Mutations at the interface of a nanobody and an archaeal thioredoxin family protein

Target, an archaeal thioredoxin family protein or one domain of it: MKDIKIKVVGPQNPCKRCKATKSVVEEAVHQHFTSAQQEHITITHVDVSAPETIEAYGLLDTPAVVINDTIVSEGEIPKTDYIKRKLLEFHE

Starting binder, a nanobody (VHH): QVQLVESGGGSAQPGGSLRLSCAVSGSISNIHFMGWFRQAPGKQRELVARIRASDGAINYADSVKGRFTISRDNGWNTVYLQSNSLKPEDSAVYYCNVEERIPEYGGLENYWGQGTQVTVSS

Predicted starting complex, target first:
Amino acid sequence: MKDIKIKVVGPQNPCKRCKATKSVVEEAVHQHFTSAQQEHITITHVDVSAPETIEAYGLLDTPAVVINDTIVSEGEIPKTDYIKRKLLEFHE
Amino acid sequence: QVQLVESGGGSAQPGGSLRLSCAVSGSISNIHFMGWFRQAPGKQRELVARIRASDGAINYADSVKGRFTISRDNGWNTVYLQSNSLKPEDSAVYYCNVEERIPEYGGLENYWGQGTQVTVSS
Repeated sequence: MKDIKIKVVGPQNPCKRCKATKSVVEEAVHQHFTSAQQEHITITHVDVSAPETIEAYGLLDTPAVVINDTIVSEGEIPKTDYIKRKLLEFHE
Repeated sequence: QVQLVESGGGSAQPGGSLRLSCAVSGSISNIHFMGWFRQAPGKQRELVARIRASDGAINYADSVKGRFTISRDNGWNTVYLQSNSLKPEDSAVYYCNVEERIPEYGGLENYWGQGTQVTVSS
């Protein structure tokens, strides 16, 4: 299985919406991947204003979700089913 | 069946200019951002410039501010990148990108062109 890197992008001190977005991502991962597969999946909080984040994506509307450098959600809390679908696309 | 087709790439001397175009075909009902990314060999893809459709706000990478200008036609069928004062560091494959908002899911679909090579001689 290829490594999947998931970034939940928001302020350095995550707001309620950013924490909710991270929970959505965690739920999607836990529902559809085995424990062995989850060893290849990382979920991190990333500061929206960090220089490397701005260089890569620009100033994102938060909360945002980035999977393997693709912006899959921006400015809204995504639904768990949507994140699941996107993860399956990257798993392939 | 959305397609993005870039044109206008090629070779330039330092200090030269290129104008990139991206033609969008097919139906995109809810554009969030439209713009340009680039990727040099061995490097991560990075933002160059993008325009938010709702209010026209423009983001430029710091490395291109003052040298590159992004624009679009009234119908969002074409986005342009006027690339002036080119440097060897600007050499990369340039990709057009459109983000389509999917409201019922809180997510985005991304559409990418095939890329157009820009090479600035050293």

The site comprised a target strand running from Thr70 to Glu74, the adjoining loops, and helical patches around Glu55 and Tyr82. It was partly acidic, with Asp61, Glu74 and Glu76 facing the binder. The binder's CDR3 lay along the strand, CDR1 and CDR2 met target Glu74 and Asp61, and the framework touched target Asp69 and Glu55 to Tyr57. Residues were numbered sequentially along each chain, not by an antibody scheme. All structures and binding effects came from computation rather than measurement.

Round 1. G107I and L108M altered CDR3 of the starting design, the initial running best. Gly107 had grazed the target, while Leu108 had paired backbones with target Val72, packed against Val72, Ser73 and Glu74, and made a backbone hydrogen bond to Tyr82. Considered together, the mutations were predicted to worsen binding greatly. The variant could not be placed reliably, so its contacts were unknown. A branched side chain replacing glycine may have disturbed the loop's fit along the strand.

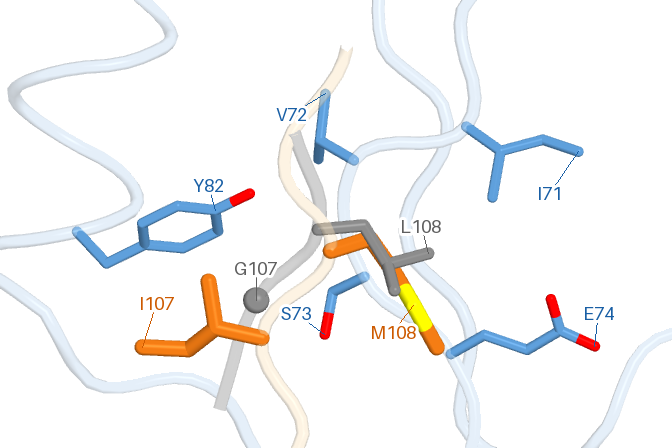
L108M and G107I beside target Val72, Ser73, Glu74 and Tyr82, with old side chains gray, new ones orange and target residues blue. The close-ups each come from a single predicted structure, whose polar contacts are dashed; the text goes by what most predictions agree on, which may be fewer bonds.

Round 2. N59M changed a CDR2 residue that had lightly touched target Leu59, and N110I a CDR3 residue that had rested on target Thr70 and hydrogen-bonded to the Ile71 backbone. When both were applied, predicted binding went down sharply. No dependable pose emerged. Isoleucine cannot make a side-chain hydrogen bond, so losing the link to Ile71 was a plausible contributor.

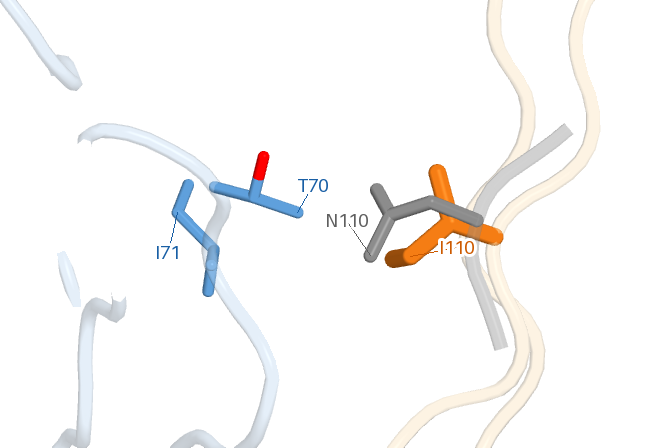
N110I beside target Thr70 and Ile71.

Round 3. I28V and F33K lay in CDR1, where Ile28 had made no lasting contact and Phe33 had leaned against target Glu74. The predicted consequence was greatly strengthened binding, and the variant became the running best. Lys33 kept that packing, formed salt bridges with target Asp61 and Glu74, and hydrogen-bonded to the Leu59 backbone. Binder His32 and Arg50 gained hydrogen bonds to target Asp61 and the Tyr57 backbone, respectively, and some packing shifted elsewhere. A positive charge probably suited this acidic patch better than an aromatic ring. Val28 still made no steady contact, although its share of the gain was not tested separately.

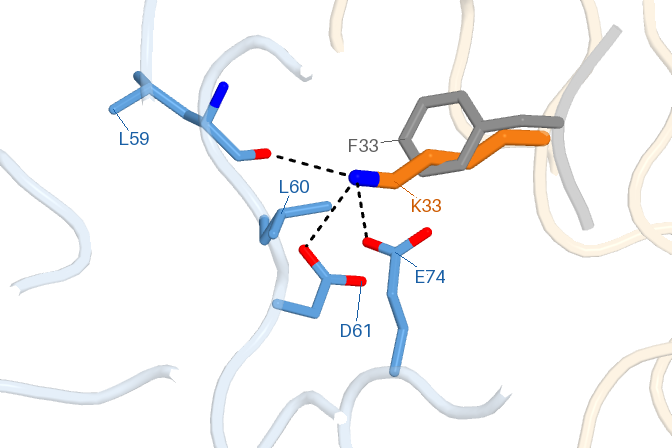
F33K among target Leu59, Leu60, Asp61 and Glu74.

Round 4. G107D and L108I replaced the glycine that skimmed the target strand and the leucine paired with target Val72. The variant was predicted to bind far worse than the running best and had no reliable pose. Aspartate would have brought negative charge near target Glu76, and isoleucine branches close to the backbone, so either might have unsettled the pairing.

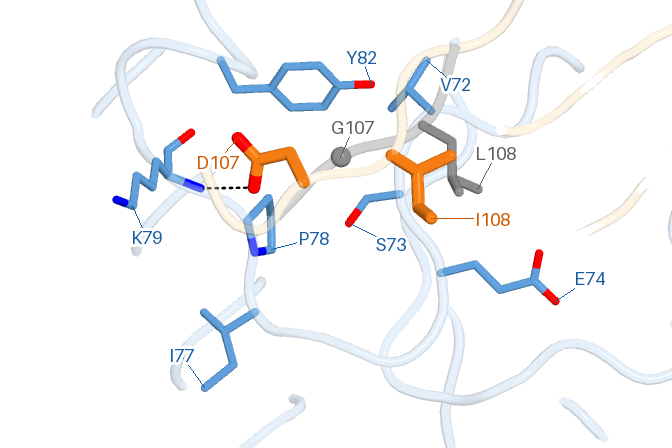
L108I and G107D near target Val72, Ser73, Glu74 and Tyr82.

Round 5. R101G and Y105P changed CDR3. Arg101 had formed a salt bridge with target Glu76 and a hydrogen bond to the Glu74 backbone; Tyr105 had paired backbones with target Lys79 and packed against Tyr82. Against the running best, the variant lost heavily on predicted affinity. It adopted a different pose, with Gly101 out of steady contact and Pro105 just brushing target Glu55 and Ala56. Proline lacks both an amide hydrogen and an aromatic ring, which, with the loss of the arginine, may have released the loop.

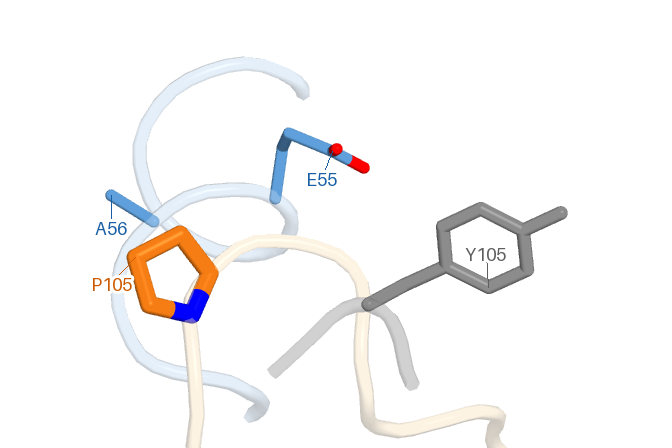
Y105P near target Glu55 and Ala56, with the earlier binder superposed on the variant's pose.

Round 6. G107Y and L108E replaced the lightly contacting glycine and the leucine lying against target Val72 to Glu74. The pair was expected to weaken binding severely. The model gave no trustworthy placement. Tyrosine may have been too bulky, and glutamate may have been repelled by target Glu74.

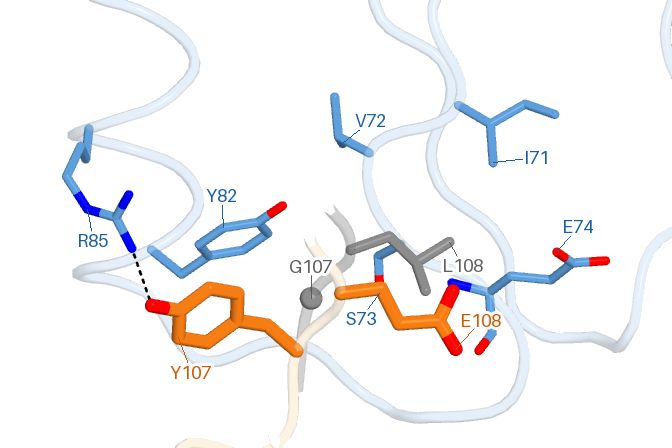
L108E and G107Y near target Val72, Glu74, Tyr82 and Arg85.

Round 7. R52E and N59G altered CDR2, where Arg52 had formed a salt bridge with target Asp61 and Asn59 had hydrogen-bonded to the target Leu59 backbone. Taken together, they made computed binding much worse. Glu52 sat near the like-charged Asp61, and Gly59 had no steady contact. Binder Lys33 lost its Leu59 hydrogen bond and Glu74 packing, while binder His32 switched its hydrogen bond from Asp61 to Glu74. Repulsion and the missing asparagine probably loosened this side of the interface.

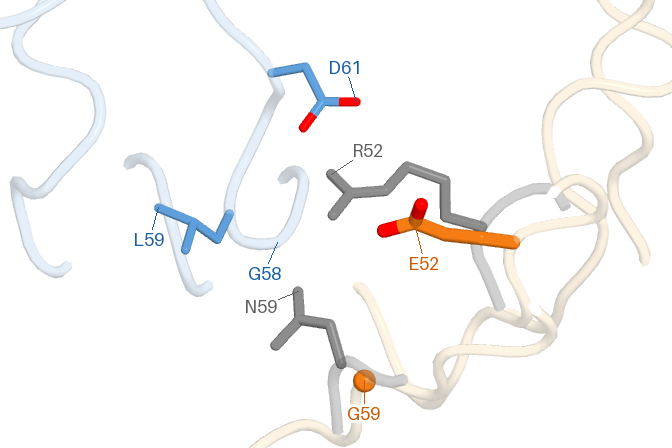
R52E and N59G beside target Gly58, Leu59 and Asp61.

Round 8. E104F changed a CDR3 residue in marginal contact with target Lys79, and L108R changed the leucine on the target strand. With both applied, predicted binding fell steeply. No pose was secure enough to explain the result. It did suggest that the nearby target Glu74 was no guarantee that added positive charge would help.

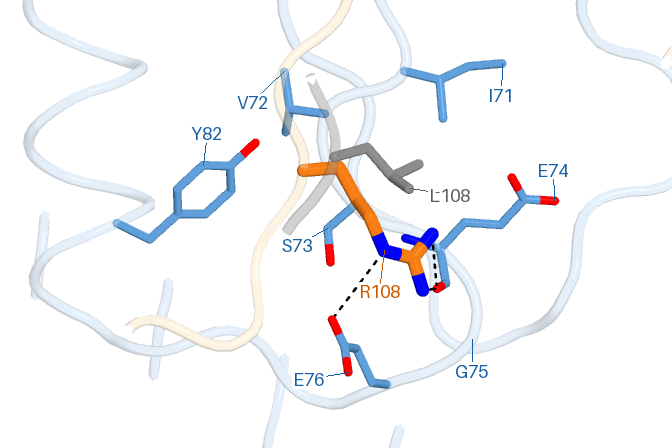
L108R beside target Ile71 to Glu76 and Tyr82.

Round 9. R52Y replaced the CDR2 arginine bridged to target Asp61, and G106R replaced a CDR3 glycine whose backbone had hydrogen-bonded to target Ser73. The computed consequence was strengthened binding, and both mutations joined I28V and F33K in the running best. Tyr52 only grazed target Leu59 and Glu74. Arg106 packed along target Glu76, Ile77 and Lys79 and hydrogen-bonded to the Ile77 backbone, despite the like charge of Lys79. Binder His32 moved its hydrogen bond from target Asp61 to Glu74, and binder Lys33 lost its bond to Leu59. The long arginine side chain's new contacts probably outweighed these losses.

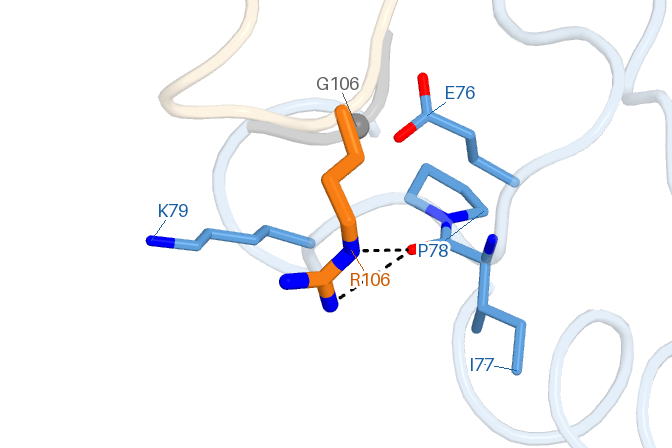
G106R beside target Glu76, Ile77, Pro78 and Lys79.

Round 10. E99Q and R106T lay in CDR3. Glu99 had sat near the like-charged target Glu74, and Arg106 had stretched along target Glu76, Ile77 and Lys79. In the prediction, this variant bound the target far worse. Gln99 lightly touched target Ile71 and Glu74. Thr106 kept the Glu76 packing and Ile77 hydrogen bond and made a backbone bond to Ser73, but no longer packed against Lys79. Arginine's reach or charge may have mattered more than any relief of repulsion at position 99.

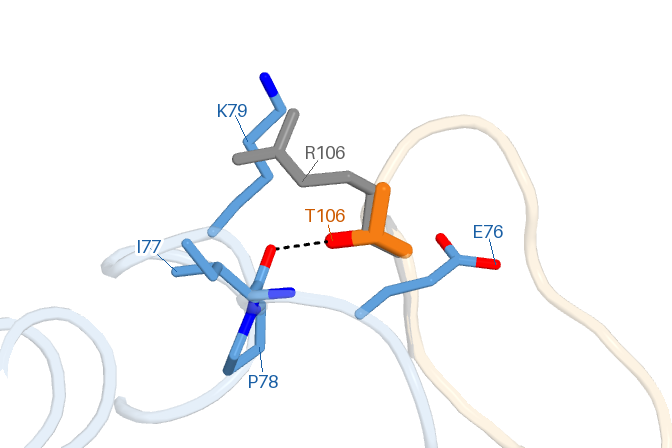
R106T beside target Glu76 to Lys79.

Round 11. Y105I and L108Y changed the residues that had paired backbones with target Lys79 and Val72, respectively. Against the running best, the variant lost by a wide margin on predicted affinity, and its position on the target was uncertain. Isoleucine may have been a poor substitute for the ring against target Tyr82, and tyrosine may have fitted the strand less well than leucine.

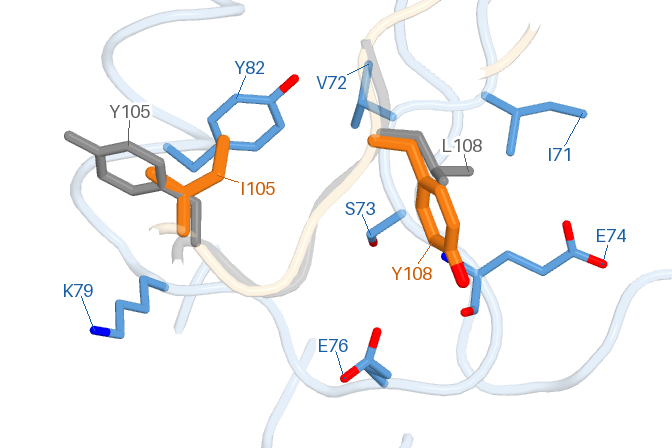
L108Y and Y105I near target Val72, Ser73, Lys79 and Tyr82, with the variant superposed on the earlier design's pose.

Round 12. S54R changed a CDR2 serine with no lasting contact, and R106G removed the side chain lying along target Glu76, Ile77 and Lys79. The pair was expected to weaken binding greatly. Arg54 also made no steady contact, and Gly106 offered only a backbone hydrogen bond to target Ser73. Losing Arg106 was thus the likelier cause, although an indirect effect of Arg54 could not be excluded.

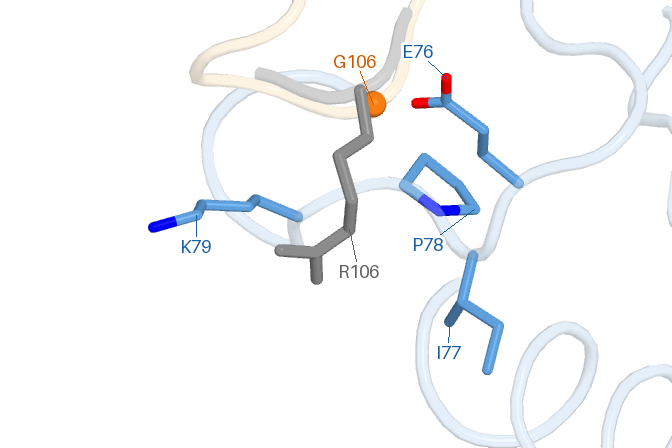
R106G beside target Glu76, Ile77, Pro78 and Lys79.

Round 13. R106G and L108D replaced the arginine on the target's Glu76 to Lys79 loop and the leucine on its Val72 and Ser73. Considered jointly, they were predicted to worsen binding drastically. No reliable complex was obtained. The variant presumably gave up packing at both positions while adding an acid near target Glu74.

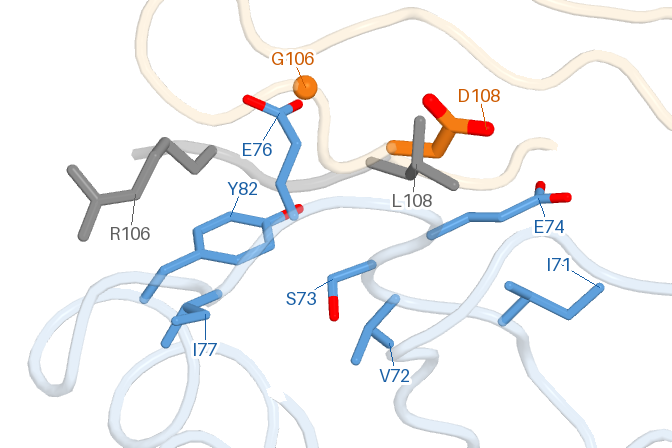
L108D and R106G near target Val72, Glu74, Glu76 and Ile77, with the variant overlaid on the earlier design's pose.

Round 14. L108I changed the leucine paired with target Val72. E109P changed its neighbor, which had hydrogen-bonded to target Tyr82 and formed a salt bridge with Lys86, close to the like-charged Glu89. When both were introduced, predicted binding dropped sharply, and the pose was unresolved. Proline removed the charge needed for the salt bridge and, next to isoleucine, may have distorted the backbone.

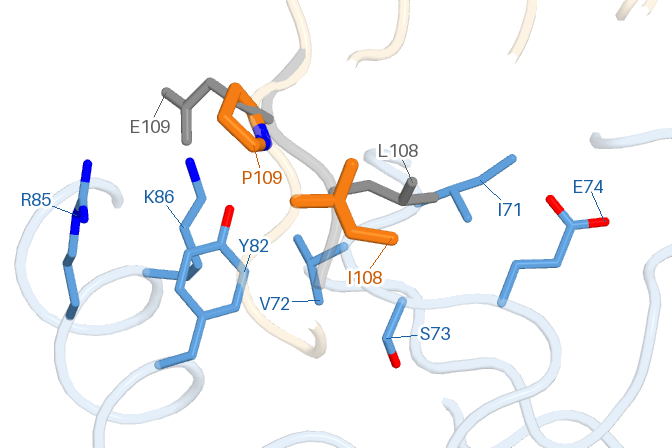
L108I and E109P near target Val72, Tyr82 and Lys86, with the variant superposed on the earlier design's pose.

Round 15. E104I replaced a glutamate whose backbone had hydrogen-bonded to target Lys79, and L108G removed the side chain resting on target Val72 and Ser73. The modelled consequence was greatly weakened binding, with no dependable pose. Glycine can still make backbone hydrogen bonds, so lost packing or added flexibility may have contributed, as may the change at position 104.

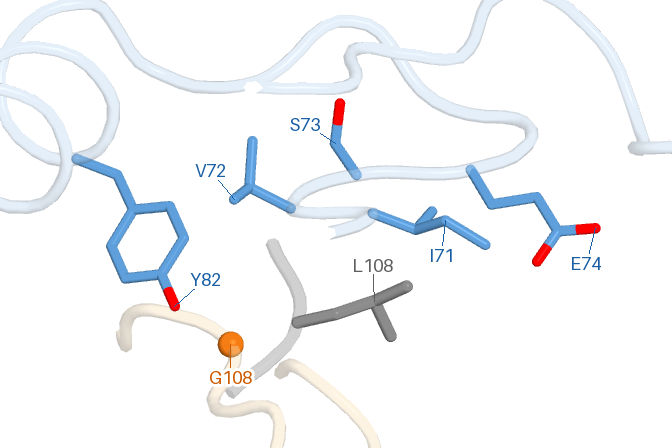
L108G beside target Ile71 to Glu74 and Tyr82, with the variant overlaid on the earlier design's pose.

Round 16. E99K reversed the charge near target Glu74, and Y105W enlarged the residue that had contacted target Lys79 and Tyr82. The resulting variant was predicted to bind far worse. It took a different pose, with Lys99 hydrogen-bonded to the target Tyr57 backbone and the Trp105 backbone bonded to target Lys86. No salt bridge formed between Lys99 and Glu74, and the larger ring may not have fitted the place tyrosine had occupied.

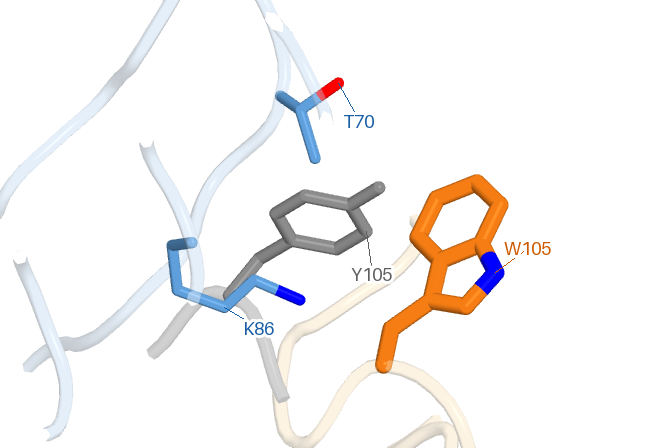
Y105W near target Thr70 and Lys86, with the earlier binder superposed on the variant's pose.

Round 17. R106Y and L108F put aromatic rings in place of the arginine along target Glu76, Ile77 and Lys79 and the leucine on target Val72 and Ser73. Against the running best, the variant lost heavily on computed affinity. Phe108 kept both backbone hydrogen bonds and packed against target Ile71 to Glu74. Tyr106 lay against Glu76 and Lys79 but lacked the contacts with Ile77, and binder His32 lost its hydrogen bond to target Glu74. Since phenylalanine appeared to fit, the loss of Arg106 was the more plausible cause.

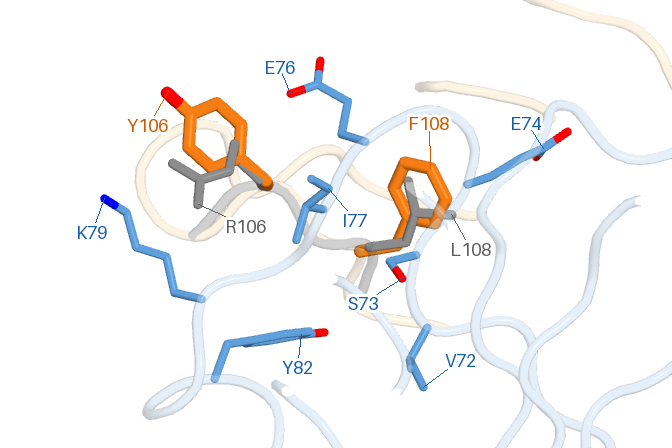
L108F and R106Y near target Val72, Ser73, Glu76, Ile77 and Lys79.

The best design overall came from round 9. It carried I28V, F33K, R52Y and G106R, had a confidently modelled interface, and was predicted to bind far better than the starting nanobody.

Final binder: QVQLVESGGGSAQPGGSLRLSCAVSGSVSNIHKMGWFRQAPGKQRELVARIYASDGAINYADSVKGRFTISRDNGWNTVYLQSNSLKPEDSAVYYCNVEERIPEYRGLENYWGQGTQVTVSS

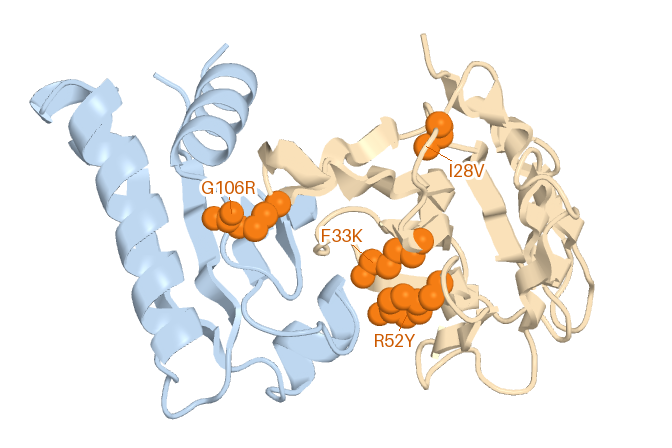
The whole final complex, with the target pale blue, the binder pale orange and the side chains that differ from the start as orange spheres.

The predictions favored a CDR3 held to the target by backbone hydrogen bonds and close packing. Binder Leu108 paired with target Val72, and binder Tyr105 paired with target Lys79 while its ring met Tyr82. Around them, the favored residues were a long, positive arginine at 106 reaching the target Ile77 backbone, glycine at 107, glutamate at 109 facing target Lys86, and asparagine at 110 bonded to the target Ile71 backbone. Outside CDR3, the predictions favored lysine at 33 and a hydrogen-bonding histidine at 32, both facing target Glu74. Binder Gln44, Arg45, Leu47 and Arg50 supplied further contacts around target Asp69 and Glu55 to Tyr57 but were never varied.

The predictions disfavored variants with an acid facing target Asp61, with glycine, threonine or tyrosine in place of Arg106, or with proline at 105 or 109. Variants that removed the negative charge at 99 also did worse, despite its closeness to target Glu74. Every variant altered at 105, 107 or 108 fared far worse, although mutations always came in pairs, so the role of each remained an inference. Overall, the predictions favored preserving the residues that paired with the target backbone and adding long, positive side chains at 33 and 106, beside the target's acidic residues.